Shaping a nanobody against S-adenosylmethionine decarboxylase proenzyme

The site on this Bdellovibrionales bacterium protein posed a problem of mixed chemistry. A helix carrying charged and hydrophobic side chains lay beside a loop and strand offering a tyrosine ring and backbone hydrogen-bonding groups, and a binder had to accommodate both surfaces.

Target sequence: MNLDPDMSPESEEFEHLLGLHTIVEYIGAEREVIAHASALEPILLEAVRVCGATYIDHRVNQFVPYGASGVVLIAESHISFHSWPEHCYMAMDLFTCNLSMDASGAVQYVADRIGAERFESRVLKRGF

Starting nanobody: EVQLVESGGGLVQAGGSLRLSCVASGITISGRVMAWYRQPPGNERDWVATITKKGTLYADSVKGRFTVSRDNAKNTLYLQMNSLEPEDTATYYCWDLNAQIWGQGTLVTVSS

Backbone model:
């Protein structure tokens, strides 16, 4: 067995690497923007544009008194979100079976549009 | 080749109206996610309105004054702009989400 020095203990080896799942915490977002599904819906559709994904459909839900969740179905899998305006916080995830897709531009674009002070993200490898 | 061609821009006085058209070729626009953006002089391109299969969405600054619609028979997207303000002065662009293309733009100038 040959141990490649670039293989780290945290590196996951998959017989079938099938997807990349980007998980994002948006912190310090503008409350008025993330409170309303009508404001978030176009932002998430624009995220599809920015990452170059192929749109299929979407559904968003407005919470009472404010806050929203939703999903955009793309040919490569999905983008989903859930906002907590009371905490100026939004969770987002982008799952893609296109291993060449770069989600980082879309993640940054959403941060800019919701006025997030910062975001934290990580990419999970999916497969078996 | 997919193309989007905007037209209908021009000079209009504040309080006036204009209708912009975006004629598509190379795609059938029915049911597609399409949008209008605008670029004020010296500024970045801002989102204005989106039409989807399920409805329409508007930026707060234009809500109640602008209406996006489409005529599938003419393969044309429209932006009806009413109660125009000088702040609406911009080059207006049509965009299709899945073709990921822009038109060339049409200039709207609103004078006070």
């Amino acid at each position: 067995m040959n141990l490649d020095p670039d293989m780290s203990p945290e590196s996951e080896e998959f017989e079938h690497l099938l997807g990349l799942h980007t998980i994002v915490e948006y912190i310090g977002a503008e409350r008025e923007v993330i409170a309303h599904a009508s404001a978030l819906e176009p932002i998430l559709l624009e995220a599809v544009r920015v990452c170059g994904a192929t749109y299929i459909d979407h559904r968003v839900n407005q919470f009472v008194p404010y806050g929203a969740s939703g999903v955009v179905l793309i040919a490569e899998s999905h983008i989903s979100f859930h906002s907590w305006p009371e905490h100026c916080y939004m969770a987002m995830d982008l799952f893609t079976c296109n291993l060449s897709m770069d989600a980082s531009g879309a993640v940054q674009y959403v941060a800019d549009r919701i006025g997030a002070e910062r975001f934290e993200s990580r990419v999970l490898k999916r497969g078996f | 080749e997919v193309q989007l061609v905007e037209s209908g821009g021009g000079l209009v006085q504040a309080g006036g109206s204009l209708r912009l058209s975006c004629v598509a070729s190379g795609i059938t626009i029915s049911g597609r996610v399409m949008a209008w953006y605008r670029q004020p002089p010296g500024n970045e391109r801002d989102w204005v309105a989106t039409i989807t299969k399920k409805g329409t969405l508007y930026a707060d600054s234009v809500k109640g004054r602008f209406t996006v619609s489409r005529d599938n028979a003419k393969n044309t997207l429209y932006l009806q702009m009413n109660s125009l303000e000088p702040e609406d002065t911009a080059t207006y662009y049509c965009w299709d989400l899945n073709a990921q293309i822009w038109g060339q733009g049409t200039l709207v100038t609103v004078s006070s």

All structures and outcomes here were computed, and none was tested experimentally. Residues are numbered sequentially along each chain, not by an antibody scheme. Each variant made one substitution in the template, meaning the best nanobody up to that point.

1. The CDR1 substitution p.Val33Ala was superior by the score and became the template. Alanine kept valine's contact with target Tyr55. Binder Lys54 gained packing against target His58, and binder Gln100 a hydrogen bond to target Thr54, although binder Trp47 and Leu97 lost some helix contacts. The smaller side chain may have let the nanobody settle differently.

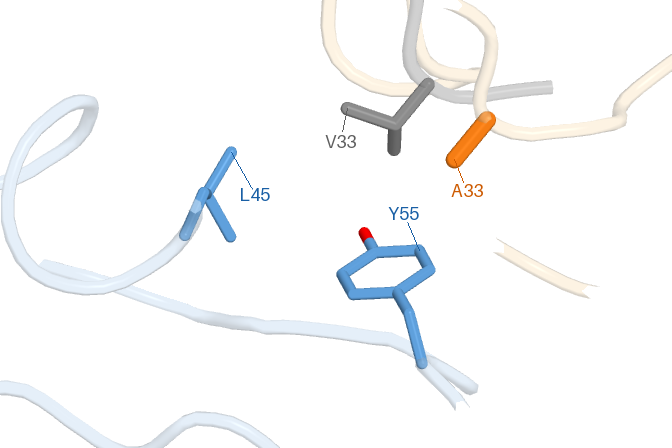
The p.Val33Ala substitution near target Leu45 and Tyr55, with the old side chain gray, the new one orange and target residues blue. Dashes in these pictures mark polar contacts in a single prediction; a bond that most other predictions lack is treated as absent in the text.

2. In CDR3, p.Gln100Asp proved far inferior. Glutamine had hydrogen-bonded to target Thr54 and the backbone of target Gly52 and Ala53, whereas aspartate made no steady contact. Being shorter and unable to donate hydrogen bonds, it was probably ill suited to this loop.

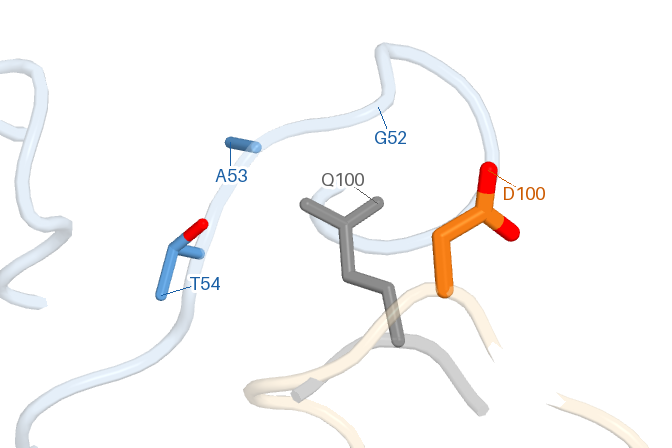
The p.Gln100Asp substitution beside target Gly52, Ala53 and Thr54.

3. The score placed p.Leu97Arg, also in CDR3, far below the template. Leucine had rested against target Tyr55, but with arginine no reliable binding arrangement was predicted. A charged group may have been hard to bury in these nonpolar surroundings.

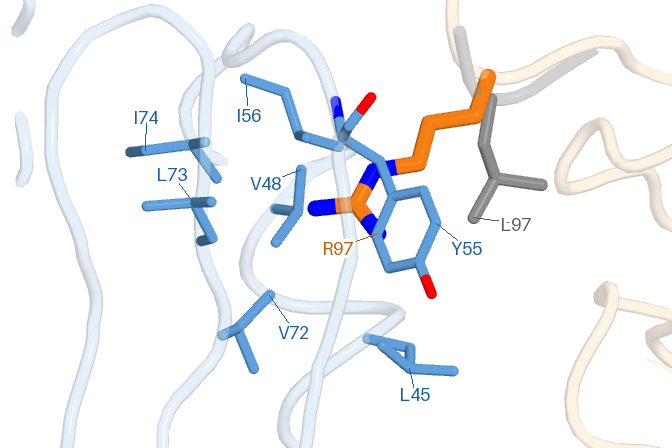
The p.Leu97Arg variant laid onto the template's pose, near target Leu45, Val48, Tyr55 and Ile56.

4. With p.Leu97His, the design was inferior by the score. Histidine touched target Tyr55 just as leucine had, so the contacts did not explain the decline. A rigid, polar ring perhaps fitted less well than an aliphatic chain.

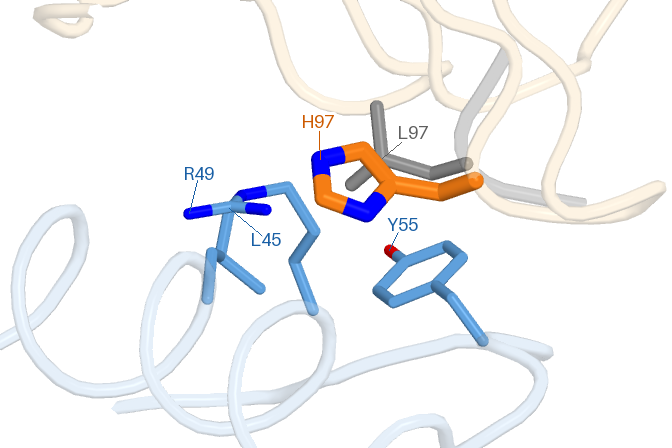
The p.Leu97His substitution among target Leu45, Arg49 and Tyr55.

5. The CDR2 variant p.Thr50Asn was markedly inferior. Threonine had only grazed target Leu45, yet replacing it left the modelled complex uncertain. An amide plausibly made a poor neighbor for this hydrophobic part of the helix.

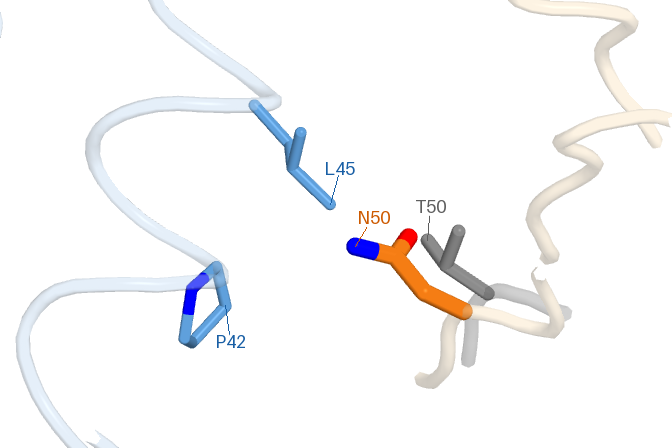
The p.Thr50Asn substitution near target Pro42 and Leu45.

6. By the score, p.Ala33Ser was far inferior. Serine still touched target Tyr55, while binder Lys54 lost its packing on target His58. So small a change in contacts hardly accounted for the drop, but burying an unpaired hydroxyl could have been costly.

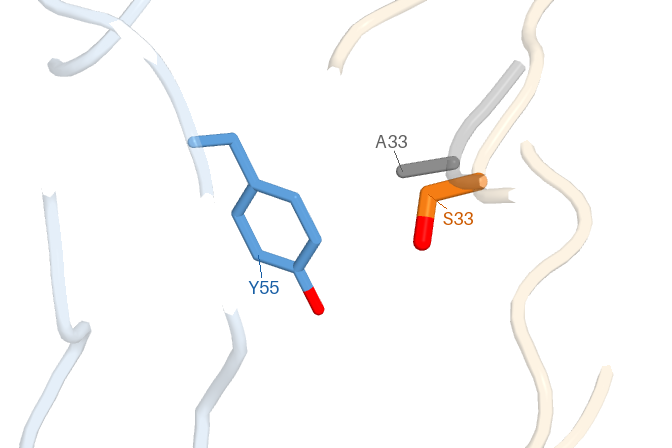
The p.Ala33Ser substitution next to target Tyr55.

7. Shortening the amide through p.Gln100Asn gave an inferior variant. Asparagine kept the hydrogen bonds to target Thr54 and the Ala53 backbone, but lost the bond to Gly52 and the packing on Ala53. Together with the larger loss for aspartate, this suggested that both the amide and its reach mattered.

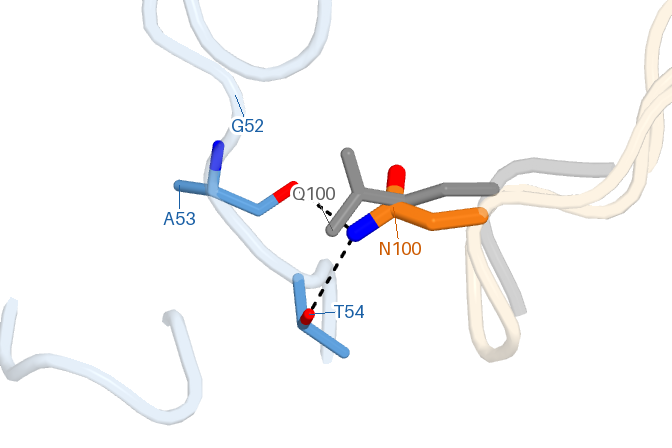
The p.Gln100Asn substitution alongside target Gly52, Ala53 and Thr54.

8. The CDR3 substitution p.Asn98Arg scored about level with the template and was not adopted. Asparagine's hydrogen bond to the backbone of target Tyr55 gave way to glancing contact with target Thr54 and Tyr55. That bond was apparently dispensable in this variant.

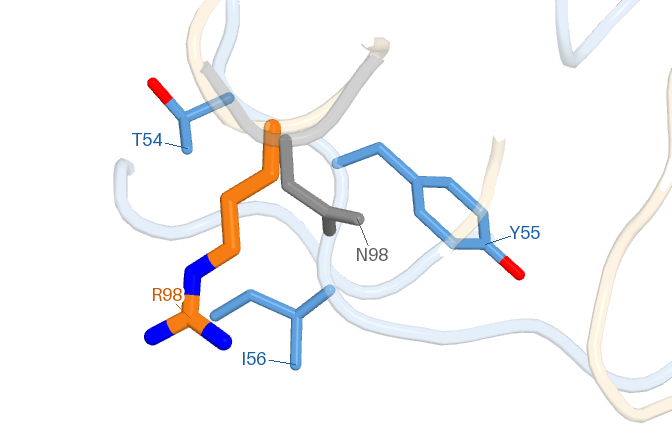
The p.Asn98Arg substitution near target Thr54, Tyr55 and Ile56.

9. Introducing p.Thr50Phe produced a superior design, which became the template. Where threonine had scarcely reached target Leu45, phenylalanine lay against target Pro42, Leu45 and Glu46, and binder Trp47 regained contact with that glutamate. The ring probably filled vacant space along the helix with well-matched nonpolar surface.

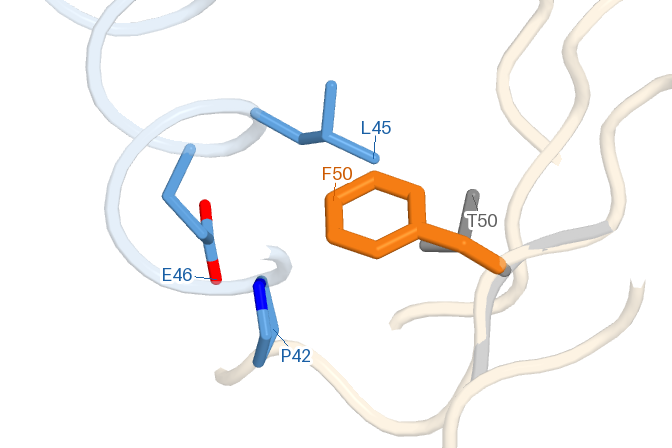
The p.Thr50Phe substitution facing target Pro42, Leu45 and Glu46.

10. The variant p.Phe50Arg was inferior by a wide margin. The ring's contacts with target Pro42, Leu45 and Glu46 gave way to a complex that could not be modelled with confidence. Despite nearby target glutamates, this position seemed to need hydrophobic bulk more than a complementary charge.

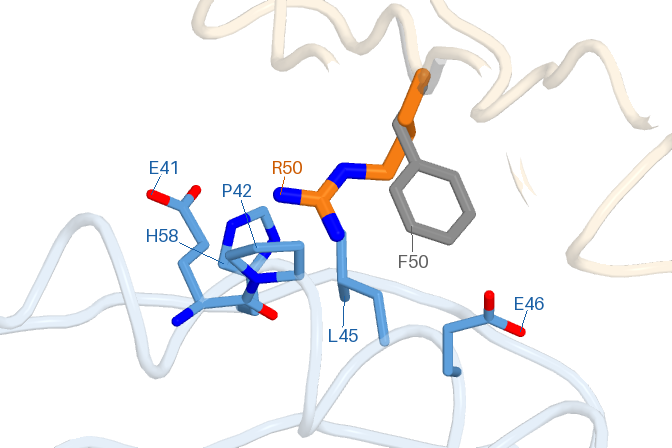
The p.Phe50Arg variant laid onto the template's pose, near target Glu41, Pro42, Leu45 and Glu46.

11. The score rated p.Leu97Met superior, and it was carried forward. Leucine had packed on target Tyr55 and shared a backbone-to-backbone hydrogen bond with it. Methionine packed on both Tyr55 and target Leu45. Its flexible, unbranched chain may have fitted better between loop and helix while remaining nonpolar.

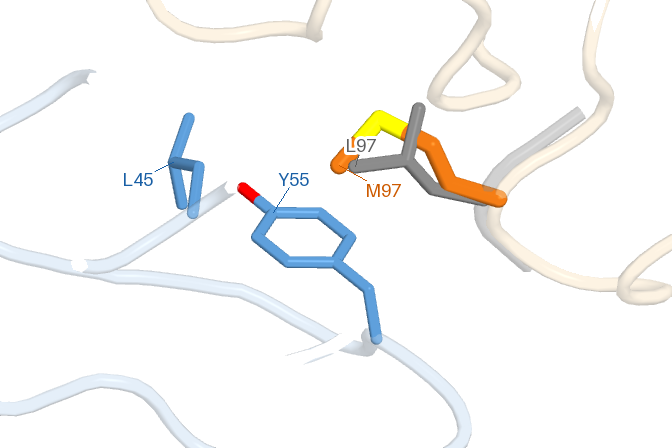
The p.Leu97Met substitution with target Leu45 and Tyr55.

12. In CDR2, p.Lys53Ile left the score essentially unchanged, so lysine stayed. Both side chains merely brushed target Asp57. The indifference to losing a positive charge suggested that this position contributed little.

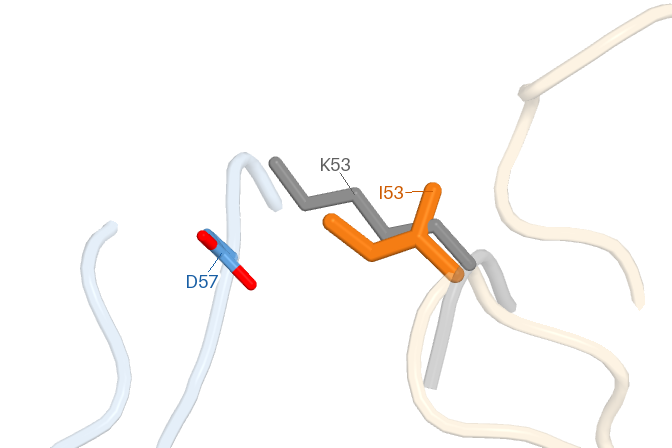
The p.Lys53Ile substitution near target Asp57.

13. The p.Met97Ser variant came out far inferior. Serine hydrogen-bonded to the backbone of target Tyr55 but gave up methionine's packing on Tyr55 and target Leu45. Binder Asn98 traded its bond to Tyr55 for contact with target Thr54, and binder Lys53 bonded to the backbone of target Ile56. The new polar contacts apparently could not replace hydrophobic filling.

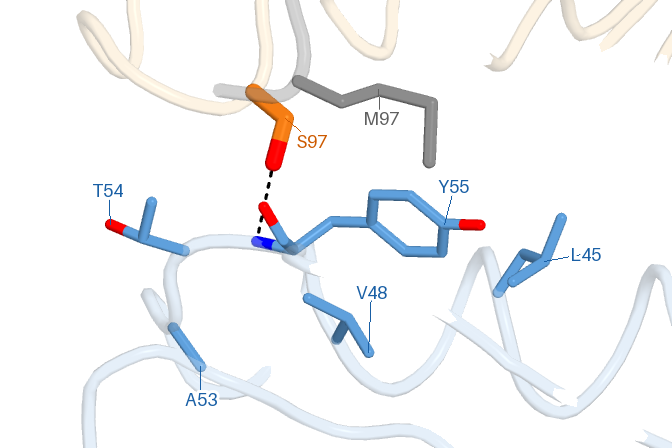
The p.Met97Ser substitution near target Leu45, Val48, Thr54 and Tyr55.

14. Measured against the template's score, p.Asn98Trp was inferior. Tryptophan leaned on target Thr54 and lacked asparagine's hydrogen bond to the target Tyr55 backbone. Since arginine had lost that bond without penalty, the rigid bulk of the indole was the likelier cause.

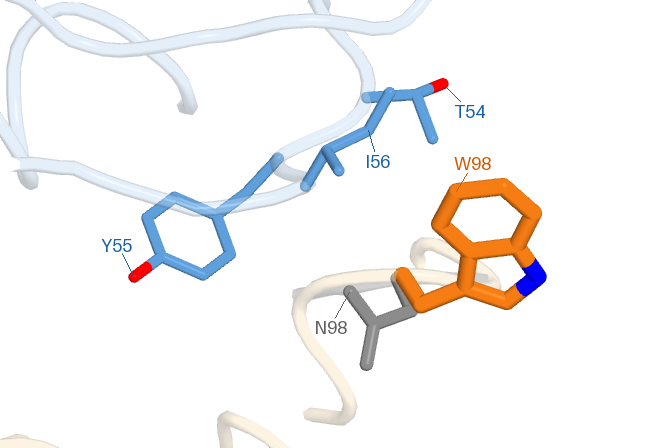
The p.Asn98Trp substitution beside target Thr54, Tyr55 and Ile56.

15. The CDR2 substitution p.Leu57Ile was superior by the score and entered the template. Both isomers packed on target Glu41 and Pro42, and the only added contact was between binder Gln100 and target Ala53. The contacts left the gain largely unexplained, though branching nearer the backbone may have improved the fit.

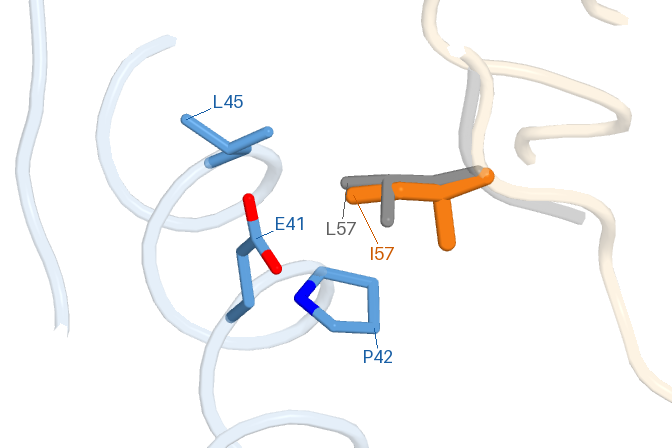
The p.Leu57Ile substitution facing target Glu41, Pro42 and Leu45.

16. Removing a methyl group in CDR2 with p.Thr52Ser made the design inferior. Threonine had packed against target Tyr55 and His58, while serine only skimmed Tyr55. Binder Gln100 lost its packing on target Ala53, and binder Lys54 came near the like-charged target Arg59. The methyl probably helped seat this loop.

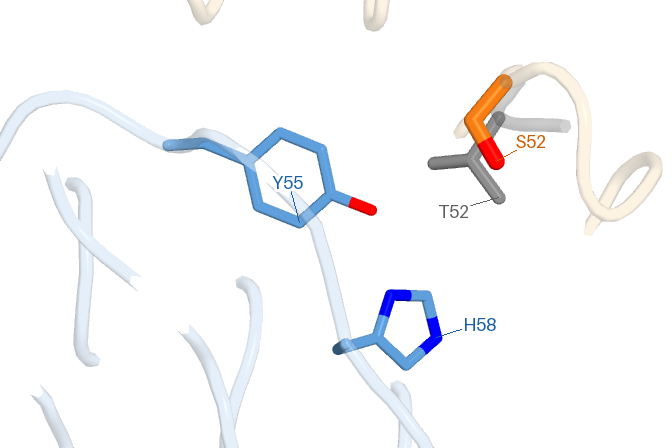
The p.Thr52Ser substitution near target Tyr55 and His58.

17. An inferior score followed p.Ile57Ser. Isoleucine had covered target Glu41 and Pro42, but serine hardly reached the proline. Packing also lapsed between binder Trp47 and target Glu46, and between binder Thr52 and target Tyr55, suggesting that isoleucine supported its neighbors.

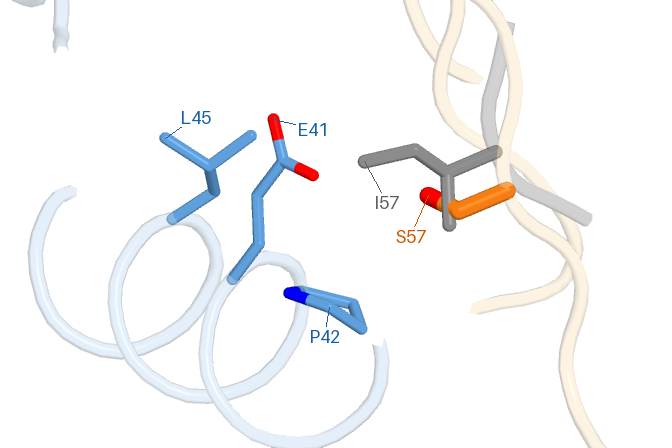
The p.Ile57Ser substitution near target Glu41, Pro42 and Leu45.

18. The larger side chain of p.Ile57Phe was inferior too. Phenylalanine kept the contacts with target Glu41 and Pro42, and both it and binder Met97 gained contact with target Leu45. However, binder Thr52 came away from target Tyr55 and His58. The ring may have gained helix contact at the expense of the adjacent surface.

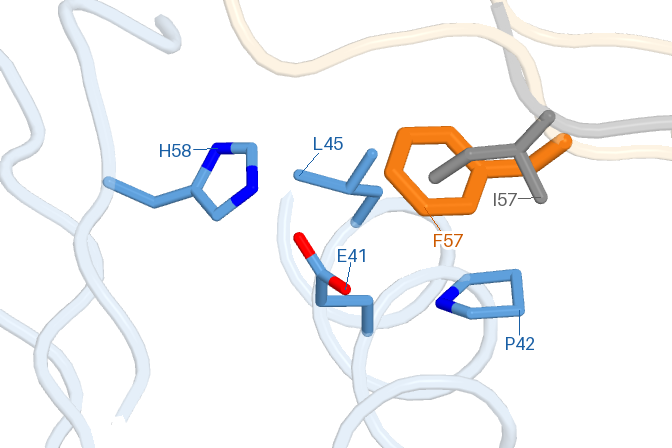
The p.Ile57Phe substitution among target Glu41, Pro42, Leu45 and His58.

19. The score judged p.Ile57Thr inferior. Though branched like isoleucine, threonine lost target Glu41 and made only faint contact with Pro42. Binder Trp47 no longer packed on target Glu46, nor binder Gln100 on target Ala53. Branching alone seemed insufficient without isoleucine's size and hydrophobicity.

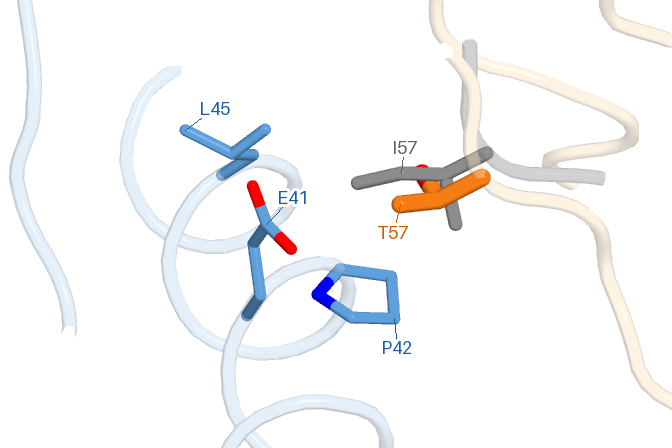
The p.Ile57Thr substitution beside target Glu41, Pro42 and Leu45.

The best design overall combined p.Val33Ala, p.Thr50Phe, p.Leu57Ile and p.Leu97Met. It was far superior to the starting nanobody by the score, and its interface was predicted with confidence.

Final nanobody: EVQLVESGGGLVQAGGSLRLSCVASGITISGRAMAWYRQPPGNERDWVAFITKKGTIYADSVKGRFTVSRDNAKNTLYLQMNSLEPEDTATYYCWDMNAQIWGQGTLVTVSS

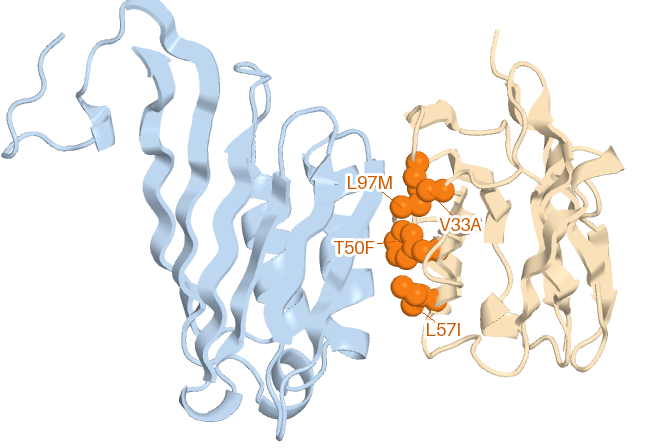
The whole final complex, with the target pale blue, the binder pale orange and side chains that differ from the start as orange spheres.

Along the target helix, the predictions favored fitted hydrophobic side chains: binder Phe50 over target Pro42, Leu45 and Glu46, and the medium-sized binder Ile57 against target Glu41 and Pro42. Around target Tyr55, they favored a small nonpolar Ala33, a flexible Met97 and the methyl-bearing Thr52 on the binder. Methionine's contact with target Leu45 came and went between models, while its packing on Tyr55 persisted. At the target's Gly52 to Thr54 loop, the preferred partner was the long, neutral amide of binder Gln100.

Other contacts were present but never tested by substitution. Binder Tyr37, Trp47, Trp95 and Trp102 together covered target Pro42, Glu46 and Arg49, while binder Lys54 formed a salt bridge with target Asp57 and a hydrogen bond to the target His58 backbone.

Binder position 53 tolerated isoleucine, and position 98 accepted arginine but not tryptophan. The predictions disfavored polar or charged replacements at binder positions 33, 50, 57 and 97, shorter side chains at 52 and 100, and an aromatic ring at 57.